User: The target is a bacterial N-acetyltransferase.

Target sequence: MNTTLHPIQEDDREPLISIFNHYIENSMAAYLEQPLPLAYFDVLMKLCEGYPAYVAKDEAGSVAGFGILRPFHPAPAFSATAEITYFLHPQATGAGIGKLLLERLVEEGRSRGLKTILASISSANEGSIRFHLKNGFTECGRFLRIGTKQGRSFDVVYCQRFL

Starting nanobody, numbered sequentially along its chain: EVQLVESGGGLVQAGGSLRLSCAASGSISDIYLTGWYRQAPGKQRVVVASINFEDKIDYSNSVKGRFTISRDNAKNTVYLQMNSLKPEDTAVYYCWLIYGLFGEYWGQGTQVTVSS

This is the structural model for those sequences.
């Protein structure tokens, strides 16, 4: 697979939001219940401003996934800690693209002085938990039954990776 | 927690106008998107208009030129001026706001009915 990684650009707006909305509508992987409009892209870009944010593209130039780092907390005491969020196009899962995005985000985060990356994962998303554990993260906390989506409760699992 | 309260819906004849208001209360991040969705009977809720924290506005194609979204930051209120209303605009209109990655909030909805 000839996957390339690029900083997120304006042309990625539609495919990026489409991937996010897929998981909102069809899974427990995103904590929202209603799809977002394309205009949300600008909010997302502002949230990760100054942090690594990448798309993965296949050899045809189609977006196969995206991943971002963003601040864990606005207080200066936490400035070396970021949270990670990524989603893959459903047809691109299982092809190692998630690892490529993660390692690029880690590399860029380290070069920018980040020391810790946290992932917040729904307990219903066992695949994401396994992925993070296989890729240098350790489960550092679990908040039992604190989330609800479509009438179904879930835990929030935190995984961390030191850089 | 954010609470959203809509007002201004009602029954109007085709070609008429209505103005919807949505007042927000609670703590809101400086980085957000807000606006209006509508849901016609038997259909999915779809975005109609949005305005973000930098006053960038987007409209669905079905309402461009007829609807105007605006914001009064001093009152934490968002407005939707709906002109040249058509029967196809009949729906429950929901005020909506998202801040951060997952801070999504909805109003209770207000019915707009456009008669021919």
């Amino acid at each position: 697979m000839n996957t390339t990684l690029h900083p997120i650009q304006e042309d990625d707006r539609e495919p990026l939001i489409s991937i996010f909305n897929h998981y909102i509508e069809n899974s427990m992987a995103a904590y929202l219940e209603q799809p977002l409009p394309l205009a949300y892209f600008d909010v997302l870009m502002k949230l990760c401003e100054g942090y690594p944010a990448y798309v993965a593209k296949d050899e045809a130039g189609s977006v196969a996934g995206f991943g971002i780092l963003r601040p864990f907390h606005p207080a200066p005491a936490f400035s070396a800690t970021a949270e990670i969020t990524y989603f893959l196009h459903p047809q691109a899962t299982g092809a190692g693209i998630g690892k490529l995005l993660l390692e690029r985000l880690v590399e860029e985060g380290r070069s920018r002085g980040l020391k810790t990356i946290l992932a917040s994962i729904s307990s219903a998303n066992e695949g994401s938990i396994r992925f993070h554990l296989k890729n240098g993260f350790t489960e550092c906390g679990r908040f039992l039954r604190i989330g609800t989506k479509q009438g179904r409760s879930f835990d929030v699992v935190y995984c961390q990776r030191f850089l | 927690e954010v609470q959203l309260v809509e007002s201004g819906g009602g029954l109007v004849q085709a070609g008429g106008s209505l103005r919807l208001s949505c007042a927000a209360s609670g703590s809101i991040s400086d980085i957000y998107l807000t606006g209006w969705y509508r849901q016609a009977p038997g259909k999915q809720r779809v975005v109609v208009a949005s305005i973000n924290f930098e006053d960038k506005i987007d409209y669905s194609n079905s309402v461009k030129g007829r609807f105007t979204i605006s914001r009064d930051n001093a009152k934490n209120t968002v407005y939707l001026q709906m002109n040249s209303l058509k029967p196809e605009d009949t729906a429950v209109y929901y005020c909506w706001l998202i801040y951060g990655l997952f801070g999504e909030y909805w109003g209770q909805g207000t019915q707009v009915t456009v008669s021919s």

All structures and binding effects here are computational predictions, with no experimental measurements behind them.

What does I31G/L33Q/S50Q do to the binder?

Model: Predicted binding is much weaker. In the starting binder, Ile31 in CDR1 rests against target Val43 and Lys46, Leu33 covers target Pro37, Ala39 and Tyr40, and Ser50 in CDR2 grazes target Ala39. The candidate cannot be placed reliably. Losing two hydrophobic side chains is a plausible cause, though no substitution is isolated. The starting design stays.

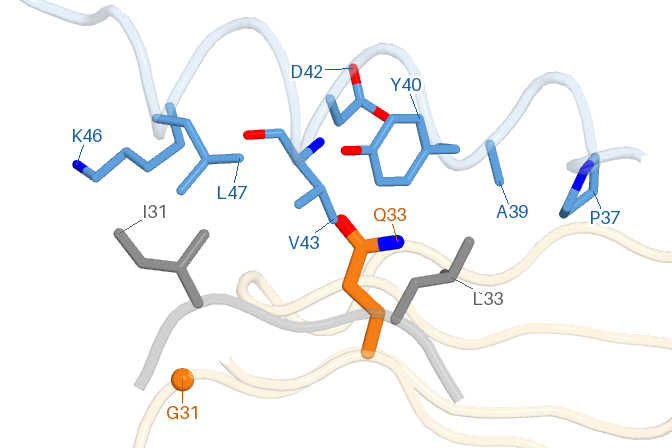
L33Q and I31G are overlaid on the earlier pose near target Pro37, Tyr40, Val43 and Lys46, with old side chains gray, new ones orange and target residues blue. Only one of the repeated predictions is pictured each time, with dashes for its possible hydrogen bonds; only those that persist from model to model count as bonds in the text.

User: What about F53W?

Model: This candidate is expected to be a stronger binder. Phe53 in CDR2 lies against target Val43 and Lys46, and tryptophan keeps both while reaching Asp42 on the same helix. Its larger ring probably covers more of that surface, outweighing the contact binder Ile31 loses with target Val43. This becomes the best design so far.

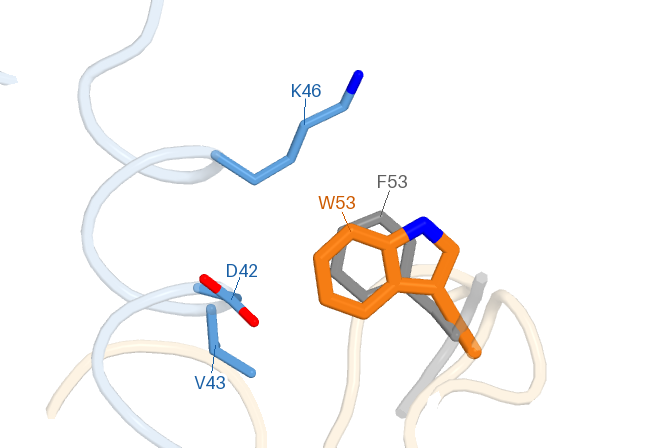
F53W is shown beside target Asp42, Val43 and Lys46.

User: How does L101Q fare on that background?

Model: It is expected to hurt. Leu101 in CDR3 sits among target Phe20, Leu47, Arg70 and Thr85. Glutamine hydrogen-bonds to Arg70 and Thr85 but gives up Phe20 and Leu47, while binder Phe102 loses target Leu32. The polar bonds apparently do not repay the lost hydrophobic packing, so leucine stays.

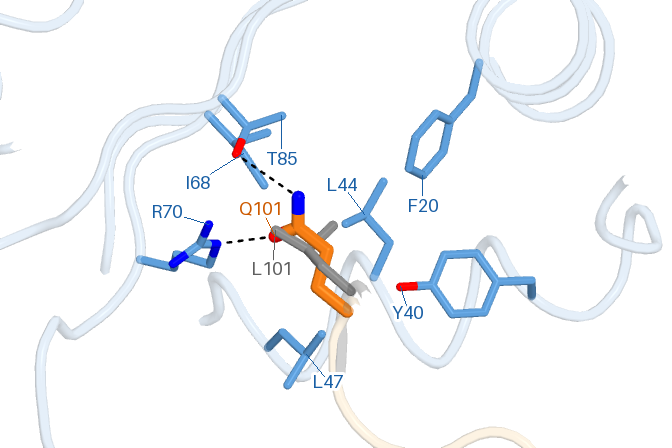
L101Q is shown among target Phe20, Leu47, Arg70 and Thr85.

User: And Y32L/S50D/L101T?

Model: Predicted binding is weaker, so these are set aside. Binder Leu32 meets target Val43 and Lys46, where tyrosine only brushed Val43, and binder Asp50 remains peripheral. The short Thr101, however, scarcely reaches target Leu47 and Arg70, and binder Gly100 loses its backbone hydrogen bond to target Tyr40. An underfilled pocket may be part of the cost.

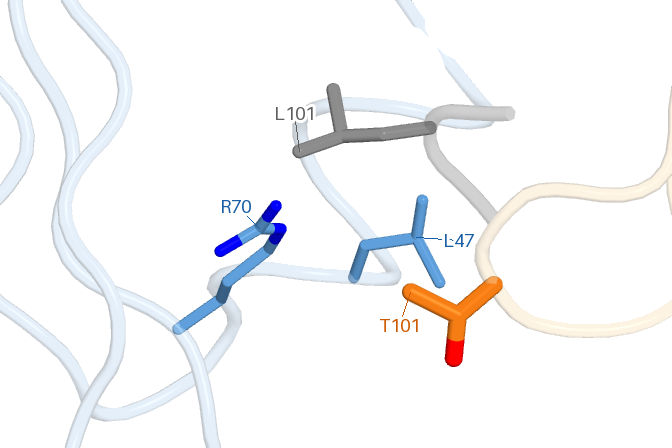
L101T appears near target Leu47 and Arg70, with the old binder overlaid on the new pose.

User: What happens with S50A/L101I/E104I?

Model: The candidate is expected to be a much weaker binder and is not kept. Binder Ala50 gains target Pro37, and Ile104 touches target Leu32 as glutamate did. Ile101 keeps target Leu47 and finds Pro74, but leaves Phe20, Arg70 and Thr85. The bond from binder Gly100 to target Tyr40 also disappears. Branching close to the backbone may fit this pocket poorly, although the other substitutions could contribute.

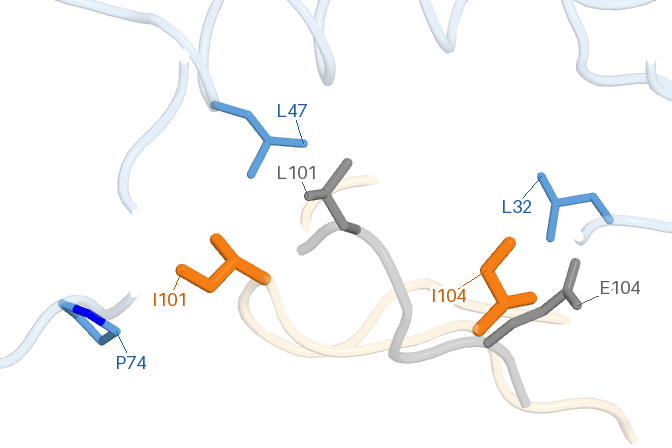
L101I and E104I appear with target Leu32, Leu47 and Pro74, with the old binder overlaid on the new pose.

User: What is the effect of L33E/E104D?

Model: The pair is expected to hurt greatly and is dropped. Beforehand, binder Leu33 lies against target Ala39 and Tyr40, and Glu104 against target Leu32. Afterward, no dependable arrangement emerges. Burying a carboxylate on the nonpolar patch under Leu33 would be costly, which is a likely explanation.

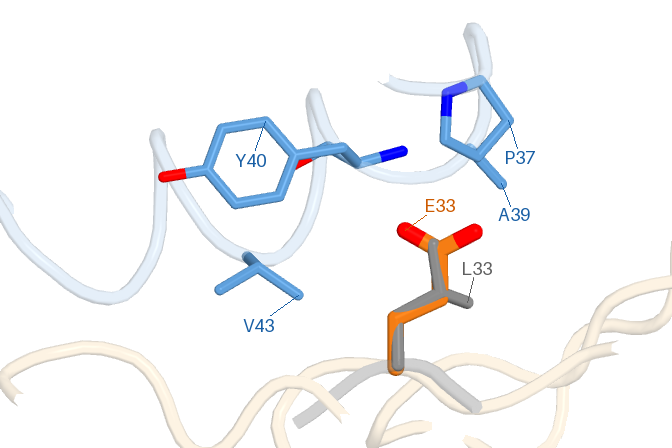
L33E is overlaid on the earlier pose beside target Pro37, Ala39, Tyr40 and Val43.

User: How about S29A/D58E/L101F?

Model: Predicted binding is weaker, leaving the F53W design in place. Binder position 29 has no consistent contact either way. Glu58 sits closer against target Ala39 than aspartate did, but approaches the like charge of target Asp42. Phe101 makes a backbone hydrogen bond to target Tyr40, yet retains only Leu47 of leucine's partners. Either repulsion or poor seating of the ring could matter here.

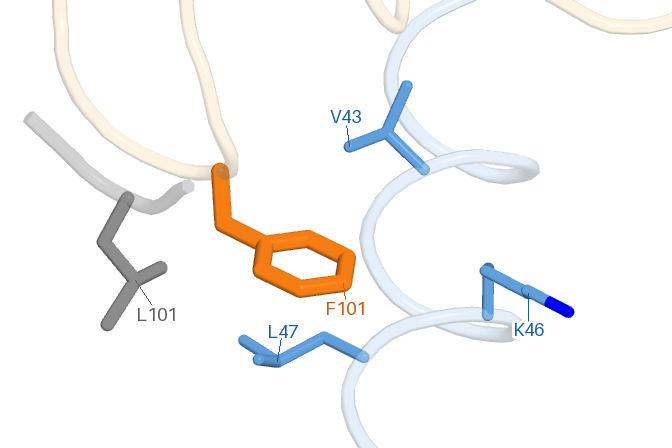
L101F appears near target Val43, Lys46 and Leu47, with the old binder overlaid on the new pose.

User: What does E104D do alone?

Model: Predicted binding is about the same, so Glu104 stays. The shorter acid still touches target Leu32, though binder Phe102 loses that contact. This points to L33E as the main problem in the earlier pair.

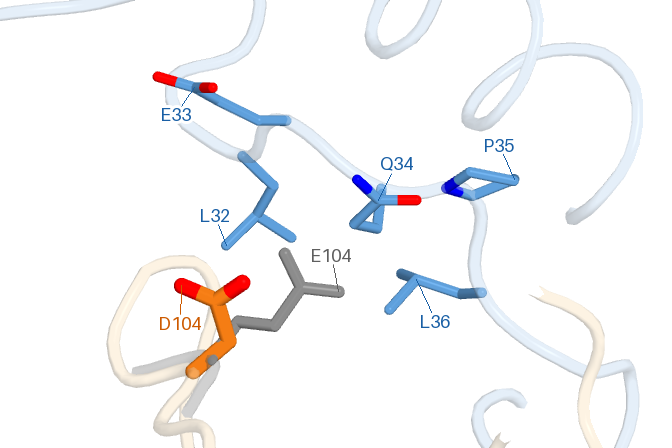
E104D is shown alongside target Leu32 through Leu36.

User: And N52Y/I98L/L101M?

Model: This set is expected to hurt and is not carried forward. Binder Tyr52 settles against target Asp42 and Val43, where asparagine only skimmed Asp42, but neighboring Trp53 loses both, suggesting the rings compete. Binder Leu98 keeps target Tyr40 and trades Leu32 and Leu36 for Val43. Met101 gains target Leu44 and a backbone bond to Tyr40 but loses Phe20. The gains apparently fail to cover the losses.

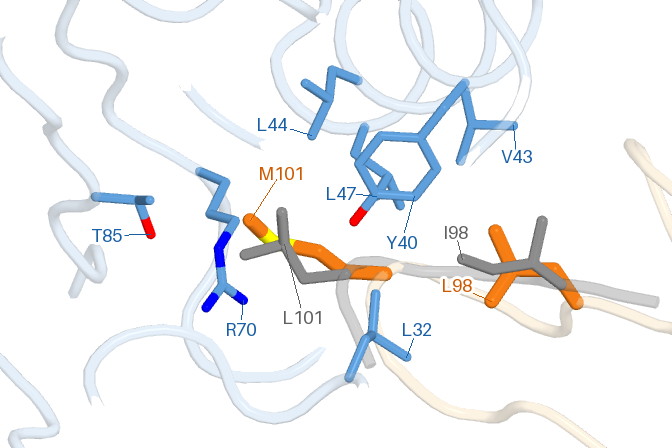
L101M and I98L are shown with target Leu32, Tyr40, Val43, Leu44 and Arg70.

User: What about I31E/L33Y?

Model: The candidate is expected to be a far weaker binder, and neither substitution is kept. Binder Ile31 had touched target Lys46, and Leu33 target Ala39 and Tyr40; the new placement is too uncertain to read. Glutamate could in principle pair with lysine, but it sacrifices nonpolar surface, and tyrosine may be too bulky at position 33.

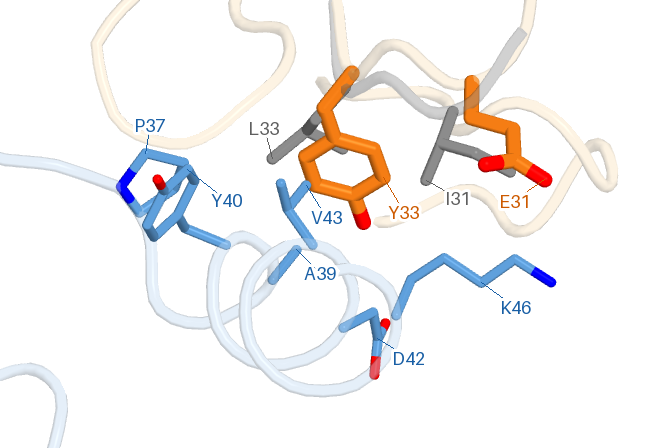
L33Y and I31E are shown near target Ala39, Tyr40, Val43 and Lys46.

User: How does L101F/F102D fare?

Model: Predicted binding is stronger, making this the best design so far. Phe101 keeps leucine's contacts with target Phe20, Arg70 and Thr85, exchanges Leu47 for Leu44 and Ile68, and adds a backbone hydrogen bond to Tyr40. Binder Asp102 retains target Leu32 but releases Tyr31. Since L101F also appeared in a candidate predicted to be weaker, context seems important. A smaller neighbor may let the ring seat deeply, but neither substitution is tested alone.

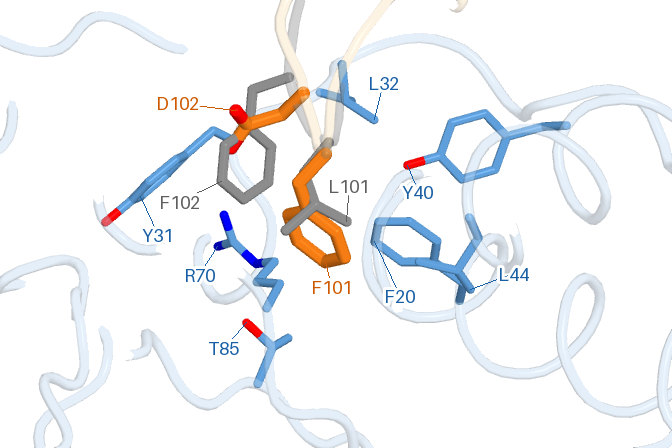
L101F and F102D are shown among target Phe20, Tyr31, Leu32, Tyr40, Leu44 and Arg70.

User: What does adding E54D/D58E/Y99F do?

Model: It is expected to help, and all three are carried forward. Binder Glu58 rests on target Ala39, which aspartate only grazed, while binder positions 54 and 99 make no lasting contact before or after. The contacts explain little here, especially as D58E also belonged to an earlier losing set.

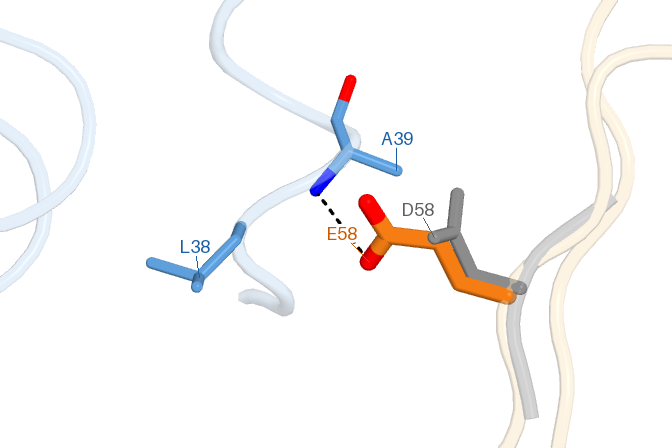
D58E is shown beside target Leu38 and Ala39.

User: And Y32Q/K56R/F101D?

Model: Predicted binding is far weaker, so the set is dropped. Binder Gln32 makes fuller contact with target Val43, and Arg56 keeps lysine's salt bridge to target Asp42 while adding one to Glu10. But Asp101 loses all of phenylalanine's pocket contacts and the bond to target Tyr40. A short, charged side chain probably cannot occupy that largely hydrophobic site, and the gains elsewhere do not compensate.

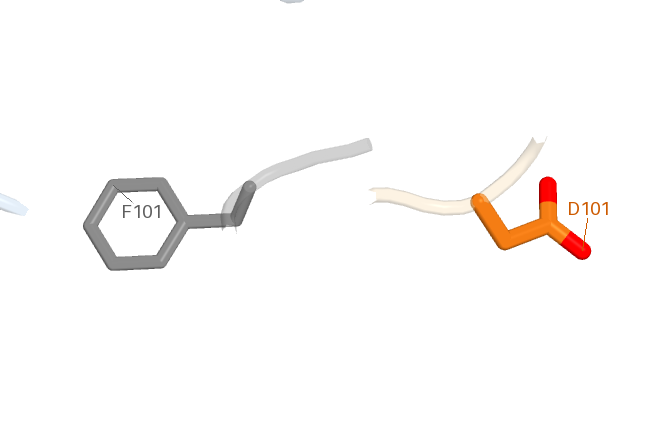
F101D is shown with the old binder overlaid on the new pose and no target residue near enough to draw.

User: What happens with L33M/W53G?

Model: These are expected to hurt substantially and are not adopted. Binder Met33 preserves leucine's contacts with target Ala39 and Tyr40, whereas Gly53 gives up tryptophan's hold on target Asp42, Val43 and Lys46. The missing ring is the likelier cause, and a new salt bridge from binder Asp54 to target Lys46 does not rescue the candidate.

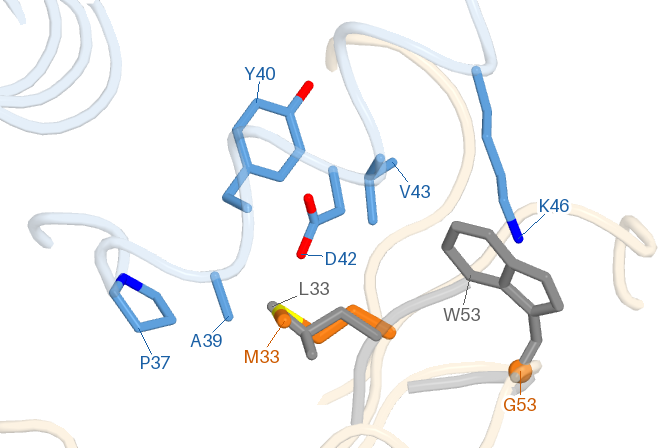
L33M and W53G are shown with target Ala39, Tyr40, Asp42, Val43 and Lys46.

User: How about N52L/E104D?

Model: Predicted binding is essentially unchanged, so the best design so far stands. Binder Leu52 lies against target Ala39 and Asp42, where asparagine hardly reached Asp42, and Asp104 keeps glutamate's contact with target Leu32. The added contact brings no evident benefit.

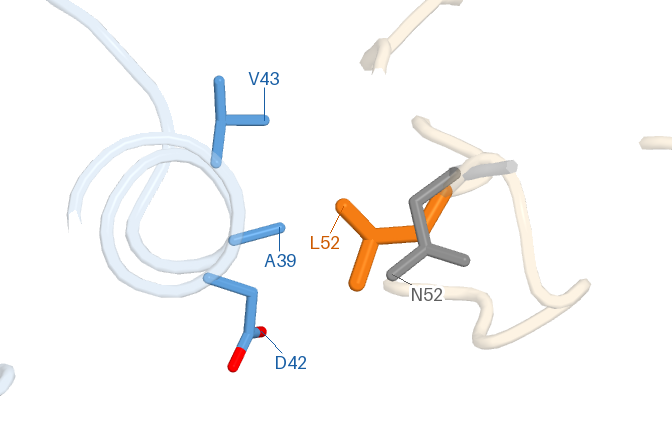
N52L is shown beside target Ala39, Asp42 and Val43.

User: Which design is best overall, and what does this target want from a binder?

Model: The best carries F53W/E54D/D58E/Y99F/L101F/F102D and is expected to be a much stronger binder than the start, with a confidently predicted interface.

Its sequence: EVQLVESGGGLVQAGGSLRLSCAASGSISDIYLTGWYRQAPGKQRVVVASINWDDKIEYSNSVKGRFTISRDNAKNTVYLQMNSLKPEDTAVYYCWLIFGFDGEYWGQGTQVTVSS

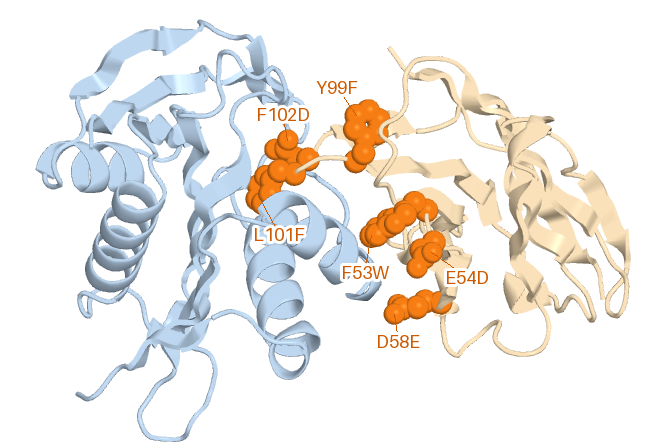
The whole final complex shows the target in pale blue and the binder in pale orange, with side chains that differ from the start as orange spheres.

The predictions favor two aromatic anchors on the binder. Trp53 covers target Asp42, Val43 and Lys46. Phe101, accompanied by Asp102, fills the target pocket of Phe20, Leu44, Leu47, Ile68, Arg70 and Thr85, with its backbone bonded to Tyr40.

Around these, they favor aliphatic side chains: binder Ile31 against target Lys46, Leu33 against target Ala39 and Tyr40, and Ile98 against target Leu32 and Tyr40. Binder Lys56 supplies a salt bridge to target Asp42, and Glu58 touches target Ala39. Binder Tyr37, Arg45, Val47, Trp96 and Trp106 hold the target loop from Gln34 to Pro37, though none is varied. Binder position 104 tolerates either acid.

The predictions disfavor polar, charged or beta-branched residues at binder position 101 and an acid at 33. Less certainly, because the substitutions come in groups, they also argue against glutamine or tyrosine at 33, removing the ring at 53, or crowding it with another at 52. Extra hydrogen bonds and salt bridges are not expected to make up for an anchor's lost packing.